Scientist: The target is the putative esterase SSO1253 from Sulfolobaceae: MKNKNLFPMLSVSEVNELLKQEEIFNFIGIEFEKLEKGYSRLKFNFNEKLTRIGGILHGGVVFSAVDYAGSYAVRTLDKVKDGVTAELKINFLKPMKEGPFTVEPRVISEGKRLVVVDISAYDGNSNLCAKALGTWVVYRETNSETQLSS

The starting binder is a nanobody: QVQLVETGGGLVQTGGSLRLSCKASGRIDDSYLMGWFRQAPGKERDFVAKILGSGGVATYADSVKGRFTISRDNASNMVYLLMNNLKPEDTAVYYCAAVDARYGLGTFDDPDAYWGQGTQVTVSS

Folding the sequences together gives this model.
């Protein structure tokens, strides 16, 4: 039996609900707003619990949000079953003091196993506050015929 | 390994109601996307409804919206499909399916998806 795609891809709402199982996702307060092929967008709000001494957003929090955003941009690619971060470099360009913060990755190179993603993070005034480049190792479905067994 | 067994099929009159059940045995947790599909004679298998274990988010095919309700009882590993206002075109073998939603963004094309053997629903005019 030849199968078509039998389920629609998870909606943004479903992805957010699934990720509520992860405590760091909830702690940062991440919400995905958009998922498209090779792209995602998430946001989160300012929260004093996310700051370093001096009252700006902790760099580790920004890094975590960037990793989440890049990971889900990668998962929108054709036949990607899973992906893991192999490398992620970030430059912090401006202090992040005023939310909501937005993170937008775009896939810029897609190989069979390696996907390169360019990621930008913005504050609530649309200032570019961080820039990252990362590489994910992806695992894909085989091209084998899918058949039902019982 | 996961096994899925559908029950509750049968013969019903147009406008009637029927409730299908799917019991999952094995490890099914909140990360699994559960769904119902149907296949009428000579047609491809069609999506009916799905439900994500986490938060109970449900999605329906346009042809069944407002008439069918999917629900899930995680404690008993049960998924249900309540079918109201049944029409002859709902006649089909109904299949329960499950896939780990953490992988492949919940597509049932995934070779690791689990399927039941199906239960017949026949709607007479």
């Amino acid at each position: 039996m030849k199968n078509k795609n039998l389920f629609p891809m998870l909606s943004v709402s479903e992805v957010n609900e699934l990720l509520k199982q992860e405590e760091i996702f909830n702690f940062i307060g991440i919400e995905f707003e958009k998922l498209e092929k090779g792209y995602s967008r998430l946001k989160f709000n300012f929260n004093e619990k996310l700051t370093r001494i001096g009252g700006i957003l902790h760099g580790g929090v920004v890094f975590s949000a960037v990793d989440y955003a890049g990971s889900y941009a990668v998962r929108t690619l054709d036949k990607v079953k899973d992906g893991v971060t192999a490398e992620l470099k970030i430059n912090f360009l401006k202090p992040m003091k005023e939310g909501p913060f937005t993170v937008e990755p775009r896939v810029i190179s897609e190989g069979k196993r390696l996907v390169v993603v360019d990621i930008s993070a913005y504050d609530g005034n649309s200032n570019l506050c961080a820039k990252a480049l990362g590489t994910w190792v992806v695992y894909r479905e085989t091209n084998s015929e899918t058949q039902l067994s019982s | 390994q996961v096994q899925l067994v559908e029950t509750g099929g049968g013969l019903v009159q147009t406008g009637g109601s029927l409730r299908l059940s799917c019991k999952a045995s094995g490890r099914i947790d909140d990360s699994y996307l559960m769904g119902w599909f149907r296949q009428a004679p000579g047609k491809e298998r069609d999506f009916v409804a799905k439900i994500l274990g986490s938060g109970g988010v449900a999605t329906y095919a346009d042809s069944v919206k407002g008439r069918f309700t999917i629900s899930r009882d995680n404690a008993s590993n049960m998924v249900y499909l309540l079918m109201n206002n049944l029409k002859p075109e709902d006649t089909a073998v109904y299949y329960c399916a499950a896939v780990d939603a953490r992988y492949g963004l919940g597509t049932f094309d995934d070779p690791d998806a689990y399927w039941g053997q199906g239960t017949q629903v026949t709607v007479s005019s």

How does it sit, numbering each chain sequentially?

Colleague: All structures and outcomes here are computed predictions, not assay measurements. The binder's Leu33, Phe37, Phe47 and Phe108 surround target Phe7. In CDR2, Lys50 forms a salt bridge with target Glu14, while Leu52 and Val57 lie against the same helix. CDR3 makes backbone hydrogen bonds with target Leu10, Arg75 and Lys81, and its Asp110 and Asp112 pair with that lysine's charge.

Scientist: I'm worried the first binder mutation, p.Leu105Ile, might wreck binding. Should I be?

Colleague: No, predicted binding is about the same. In CDR3, leucine touches target Met9 and Arg75 and bonds to Leu10 through the backbone; isoleucine instead meets target Lys79 and Val80. The contacts may simply offset each other. The start remains the running best.

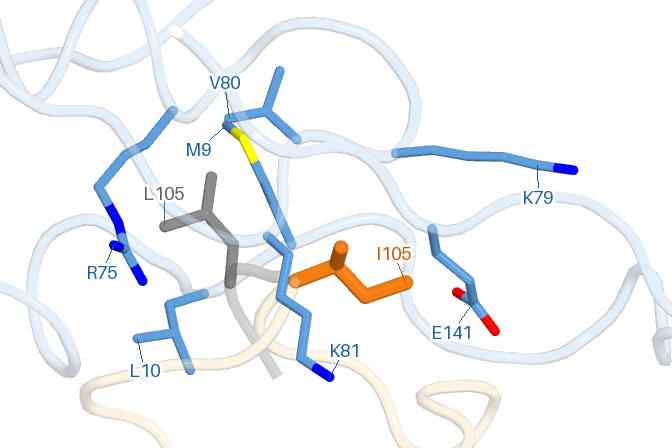
Binder p.Leu105Ile, old side chain gray and new orange, with target Met9, Leu10, Arg75, Lys79 and Val80 in blue. In every panel, a dashed line is a polar contact in that particular model; the text follows the consensus of the predictions, so the two can differ.

Scientist: Is the p.Val57Ile variant a weaker or stronger partner?

Colleague: Stronger, the prediction says, and it becomes the running best. This CDR2 residue keeps its contacts with target Glu14 and Glu17 and adds Ser13. The extra carbon probably covers more of the helix.

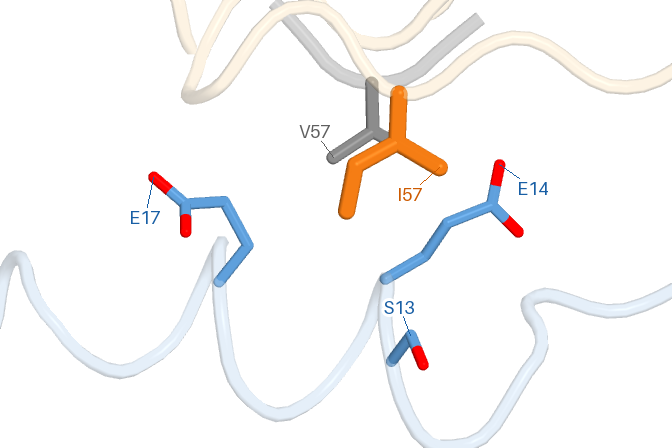
Binder p.Val57Ile with target Ser13, Glu14 and Glu17.

Scientist: Does p.Ser31Asn/p.Leu105Ile match, exceed or fall short of the running best?

Colleague: It exceeds it in predicted binding, and both mutations carry forward. In CDR1, Asn31 hydrogen-bonds to target Gln21, as serine does. Binder Ile105 gives up target Met9 but adds packing against Leu10 and Val15, while binder Ser54 gains a bond to target Glu17. The branched side chain may suit that hydrophobic patch, but it is neutral alone in the starting design, so neither mutation earns sole credit.

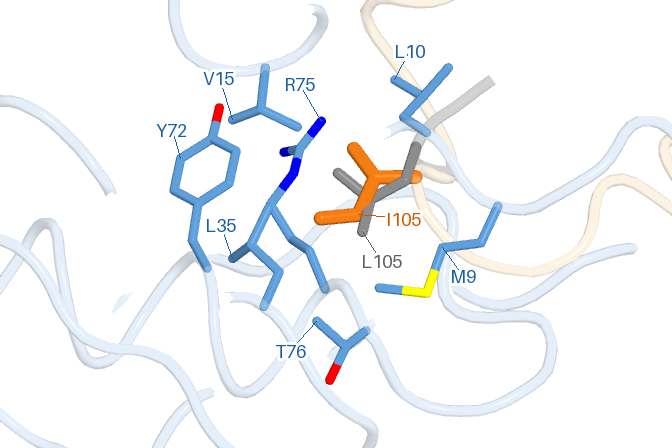
Binder p.Leu105Ile with target Met9, Leu10, Val15, Tyr72 and Arg75.

Scientist: Could p.Gly55Leu/p.Asp110Ala give a tighter hold?

Colleague: No, the modelled hold is looser, so both are dropped. Leu55 in CDR2 leans on target Glu17, which glycine only grazes, but binder Leu52 and Ser54 lose that partner. In CDR3, Ala110 forfeits the salt bridge to target Lys81. Either loss could matter.

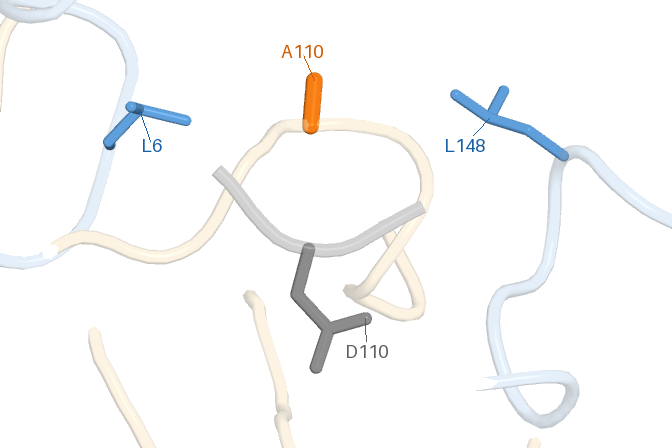
Binder p.Asp110Ala with target Leu6 and Leu148, the old binder overlaid on the new pose.

Scientist: Should I worry that p.Ala101Thr harms binding?

Colleague: Yes, binding is predicted to worsen greatly, so alanine stays. Ala101 in CDR3 rests against target Leu18, whereas the variant cannot be placed reliably. Threonine may be too bulky or polar for this spot.

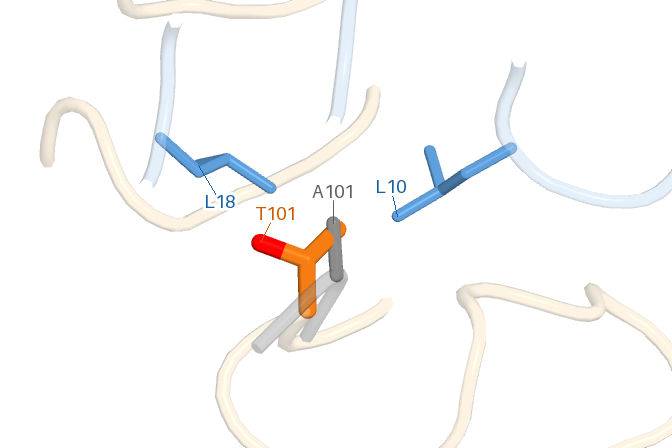
Binder p.Ala101Thr with target Leu10 and Leu18.

Scientist: Does p.Leu52Ile/p.Ile105Val make a weaker or stronger partner?

Colleague: Far weaker, by prediction, and it is discarded. Binder Leu52 normally covers target Glu14, Glu17 and Leu18, and binder Ile105 the patch around target Val15. The variant has no dependable pose, so altered branching and a shorter side chain are only possible explanations.

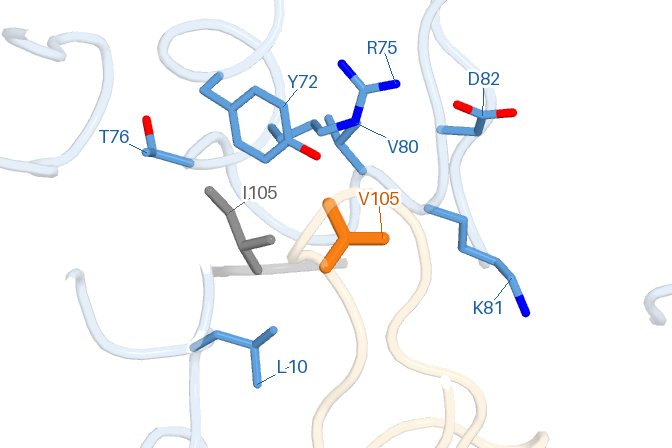
Binder p.Ile105Val with target Leu10, Tyr72, Arg75 and Thr76.

Scientist: How does p.Gly55Val/p.Ala101Phe compare with the running best?

Colleague: Its computed binding falls far short. Both mutations enlarge tiny residues, beside target Glu17 and Leu18 respectively, and no convincing complex emerges. Crowding would fit the earlier rounds at both positions.

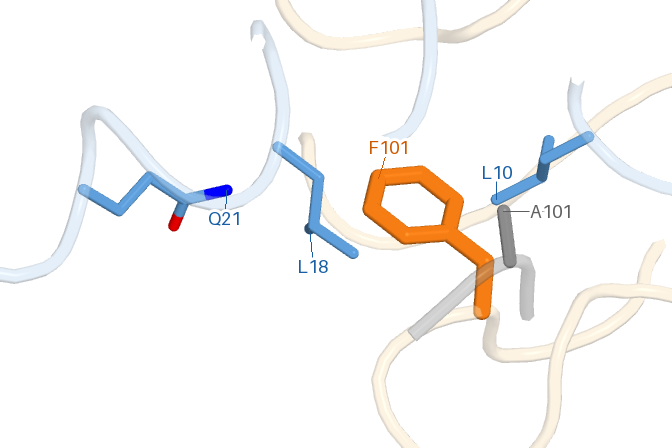
Binder p.Ala101Phe with target Leu10, Leu18 and Gln21.

Scientist: Might p.Ser54Thr/p.Tyr103Asp tighten the grip?

Colleague: No, a much looser grip is predicted, and neither is kept. In CDR2, Thr54 touches target Glu17 without serine's hydrogen bond. In CDR3, Tyr103 lies against target Lys81 and Asp82, whereas aspartate hardly reaches the target and may be repelled by Asp82. Binder Ile105 also loses target Tyr72.

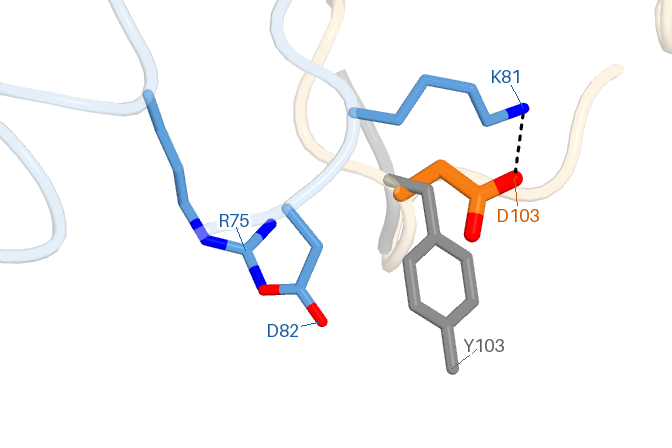
Binder p.Tyr103Asp with target Arg75, Lys81 and Asp82.

Scientist: Is p.Leu52Asp/p.Val99Ala a threat to binding?

Colleague: Yes, predicted binding is far worse, so both are rejected. No trustworthy pose shows why. Binder Asp52 would put negative charge beside target Glu14 and Glu17, while shrinking Val99 in CDR3 could weaken its packing against target Phe7.

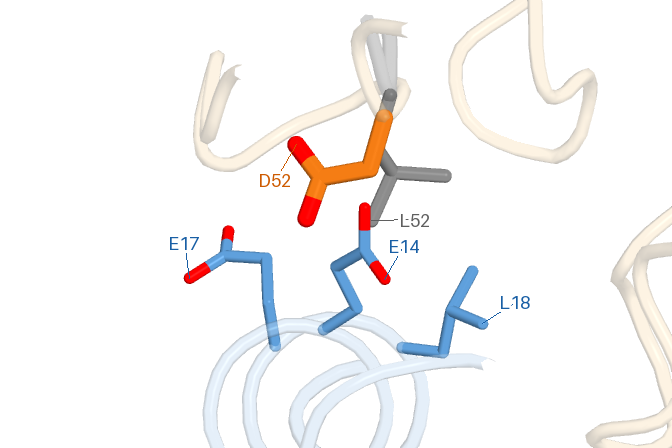
Binder p.Leu52Asp, overlaid on the earlier pose, with target Glu14, Glu17 and Leu18.

Scientist: Is p.Gly106Ala/p.Pro111Asp weaker or stronger?

Colleague: Stronger, as modelled, and this CDR3 pair joins the running best. Where glycine only brushes the surface, Ala106 nestles against target Thr76 and makes a backbone hydrogen bond to target Asn5. Binder Ile105 trades target Thr76 for Met9, and binder Thr107 gains target Lys79. Binder Pro111 skims target Thr142, while aspartate finds no steady partner. The loop seems better seated, though either mutation could be responsible.

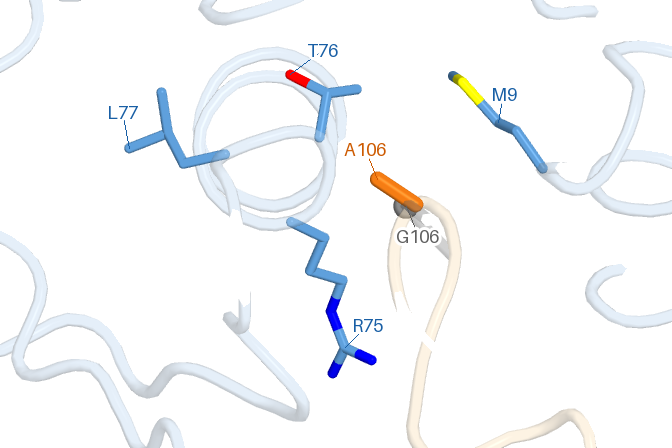
Binder p.Gly106Ala with target Met9, Arg75, Thr76 and Leu77.

Scientist: Does p.Ile105Tyr/p.Phe108Ile retain, exceed or fall short of that binding?

Colleague: It is predicted to fall far short and is set aside. Tyr105 keeps most of isoleucine's partners. Further along CDR3, Ile108 still touches target Phe7 but loses phenylalanine's packing with target Leu10 and backbone bonds to Asn5 and Leu6. The ring may help hold that target loop in place, though its effect isn't isolated.

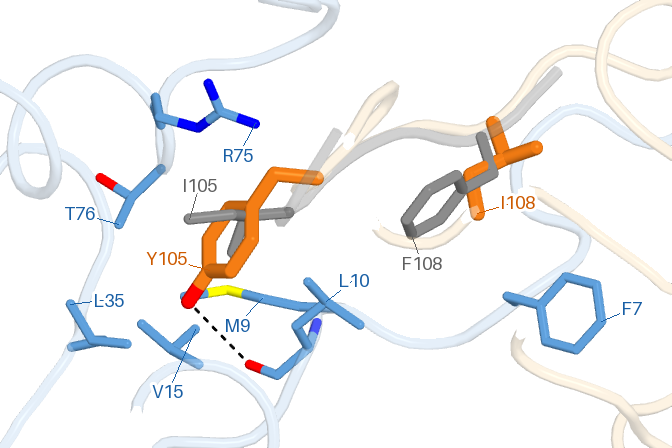
Binder p.Ile105Tyr/p.Phe108Ile with target Phe7, Met9, Leu10, Val15 and Arg75.

Scientist: Could p.Lys50Ile/p.Ile105Val hold the target more tightly?

Colleague: No, the expected hold is far looser, so neither stays. The pose is uncertain, but isoleucine cannot reproduce lysine's salt bridge to target Glu14 or its hydrogen bond to the Pro8 backbone. Valine may also underfill the patch around target Leu10 and Val15.

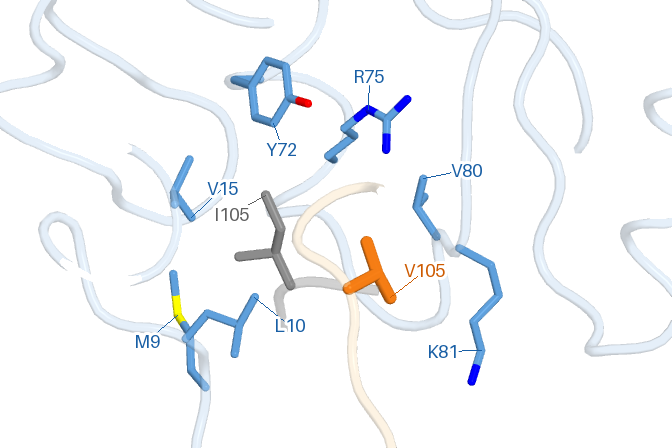
Binder p.Ile105Val, overlaid on the earlier pose, with target Met9, Leu10, Val15 and Tyr72.

Scientist: Should I fear for binding with p.Ala113Ser?

Colleague: No, predicted binding hardly changes, and the running best stands. This CDR3 alanine grazes target Leu6, and serine grazes target Phe7, so the position seems peripheral.

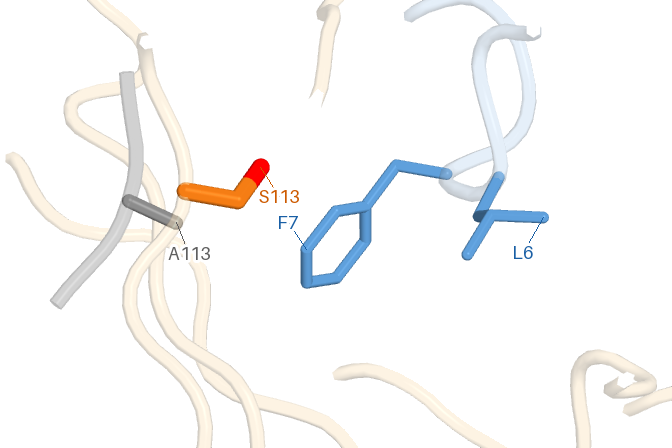
Binder p.Ala113Ser with target Leu6 and Phe7.

Scientist: Is p.Tyr103Gly/p.Gly104Ser a stronger or weaker partner?

Colleague: Weaker, by prediction, so it isn't kept. Gly103 loses tyrosine's contact with target Asp82 and bonds to target Arg75 in place of binder Arg102. Next door in CDR3, Ser104 retains the backbone bond to target Lys81 and adds a hydrogen bond to target Val80. The gains apparently don't repay the losses.

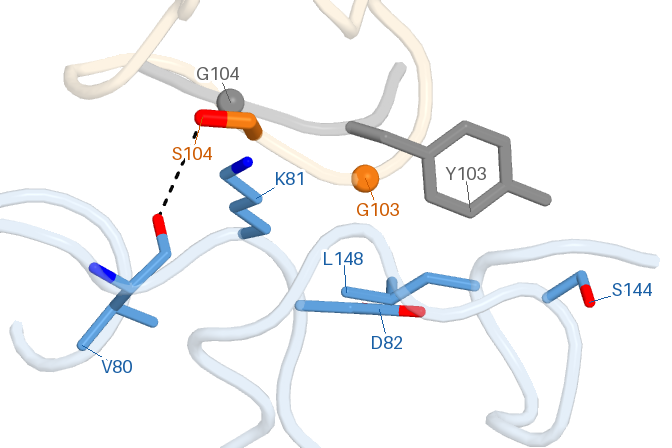
Binder p.Tyr103Gly/p.Gly104Ser with target Val80, Lys81 and Asp82.

Scientist: Where does p.Lys50Gln/p.Gly104Leu stand against the running best?

Colleague: Far short in predicted binding. Gln50 still hydrogen-bonds to target Glu14, but the salt bridge and the bond to target Pro8 disappear. Leu104 presses against target Lys81 without glycine's backbone bond. Lost charge and a disturbed loop could both contribute.

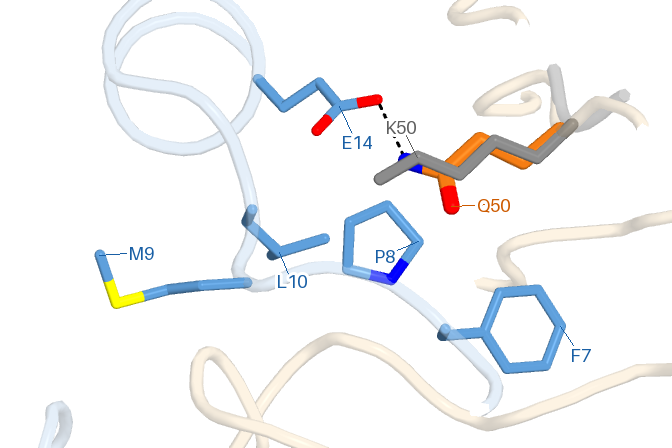
Binder p.Lys50Gln with target Phe7, Pro8 and Glu14.

Scientist: Could p.Lys50Met/p.Arg102Met firm up the hold?

Colleague: No, the computed hold is much looser, and both are dropped. Methionine lacks the charge that Lys50 offers target Glu14. Arg102 in CDR3 bonds to target Arg75 through its backbone, and without a reliable pose, that mutation's part is unclear.

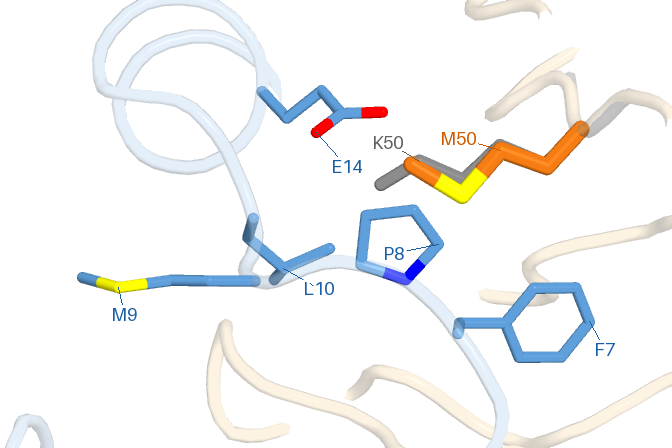
Binder p.Lys50Met, overlaid on the earlier pose, with target Phe7, Pro8 and Glu14.

Scientist: Need I worry about p.Thr107Asp?

Colleague: Yes, binding is predicted to drop sharply, so threonine stays. Aspartate preserves this CDR3 position's bonds to target Lys79 and Lys81 but sits near target Asp78, making repulsion the likely cause. Binder Asp109 also loses its salt bridge to target Lys81.

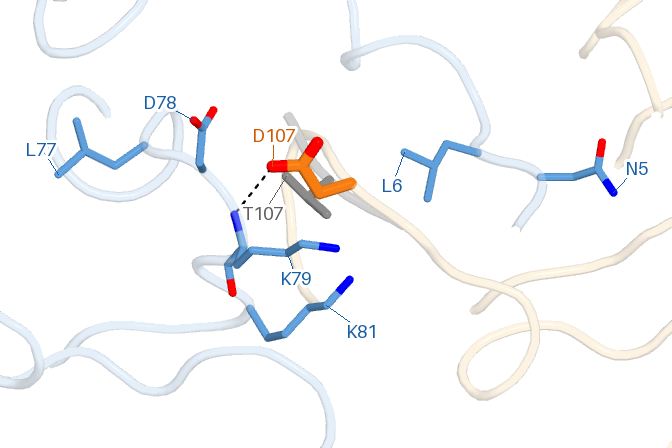
Binder p.Thr107Asp with target Asp78, Lys79 and Lys81.

Scientist: Does p.Asn31Tyr/p.Tyr103His bind more weakly or more strongly?

Colleague: More weakly, as modelled, so neither carries forward. Tyr31 exchanges a hydrogen bond to target Gln21 for packing against it and Leu18. His103 loses target Asp82, and binder Arg102 and Gly104 lose their backbone bonds to the target, suggesting a less secure CDR3.

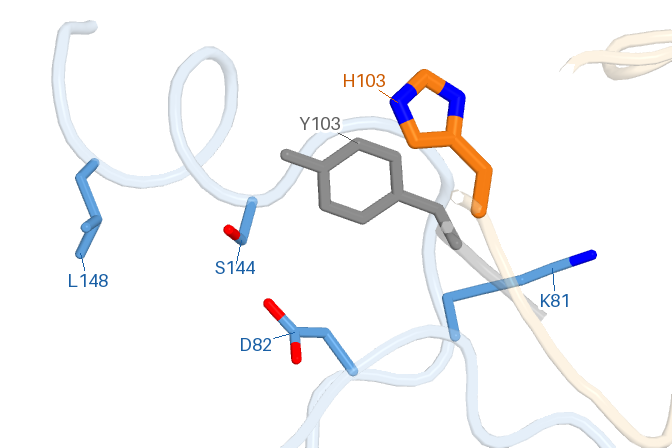
Binder p.Tyr103His with target Lys81 and Asp82.

Scientist: Which design is best overall?

Colleague: The one carrying p.Ser31Asn/p.Val57Ile/p.Leu105Ile/p.Gly106Ala/p.Pro111Asp, with a confidently modelled interface and far better predicted binding than the start: QVQLVETGGGLVQTGGSLRLSCKASGRIDDNYLMGWFRQAPGKERDFVAKILGSGGIATYADSVKGRFTISRDNASNMVYLLMNNLKPEDTAVYYCAAVDARYGIATFDDDDAYWGQGTQVTVSS

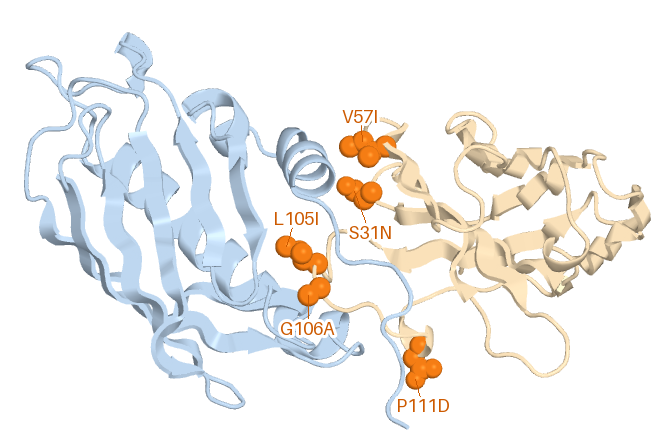
The final complex, target pale blue and binder pale orange, with side chains changed from the start as orange spheres.

Scientist: So what does this target want from a binder?

Colleague: The predictions favor a hydrophobic cradle, including binder Phe108, around target Phe7, and binder Lys50 paired with target Glu14. Along that helix, they favor binder Leu52 and Ile57, small residues at 55 and 101, and a hydrogen-bonding side chain at 31. In CDR3, they favor Tyr103 against target Asp82, Gly104 bonded to target Lys81, Ile105 against target Leu10 and Val15, and Ala106 against target Thr76, with aspartates within reach of that lysine.

They argue against removing the charge at binder position 50, enlarging 101, shortening 105, or placing acids at 52, 103 or 107, beside the target's own. Of those warnings, only threonine at 101 and aspartate at 107 rest on single mutations; the others are inferred from pairs.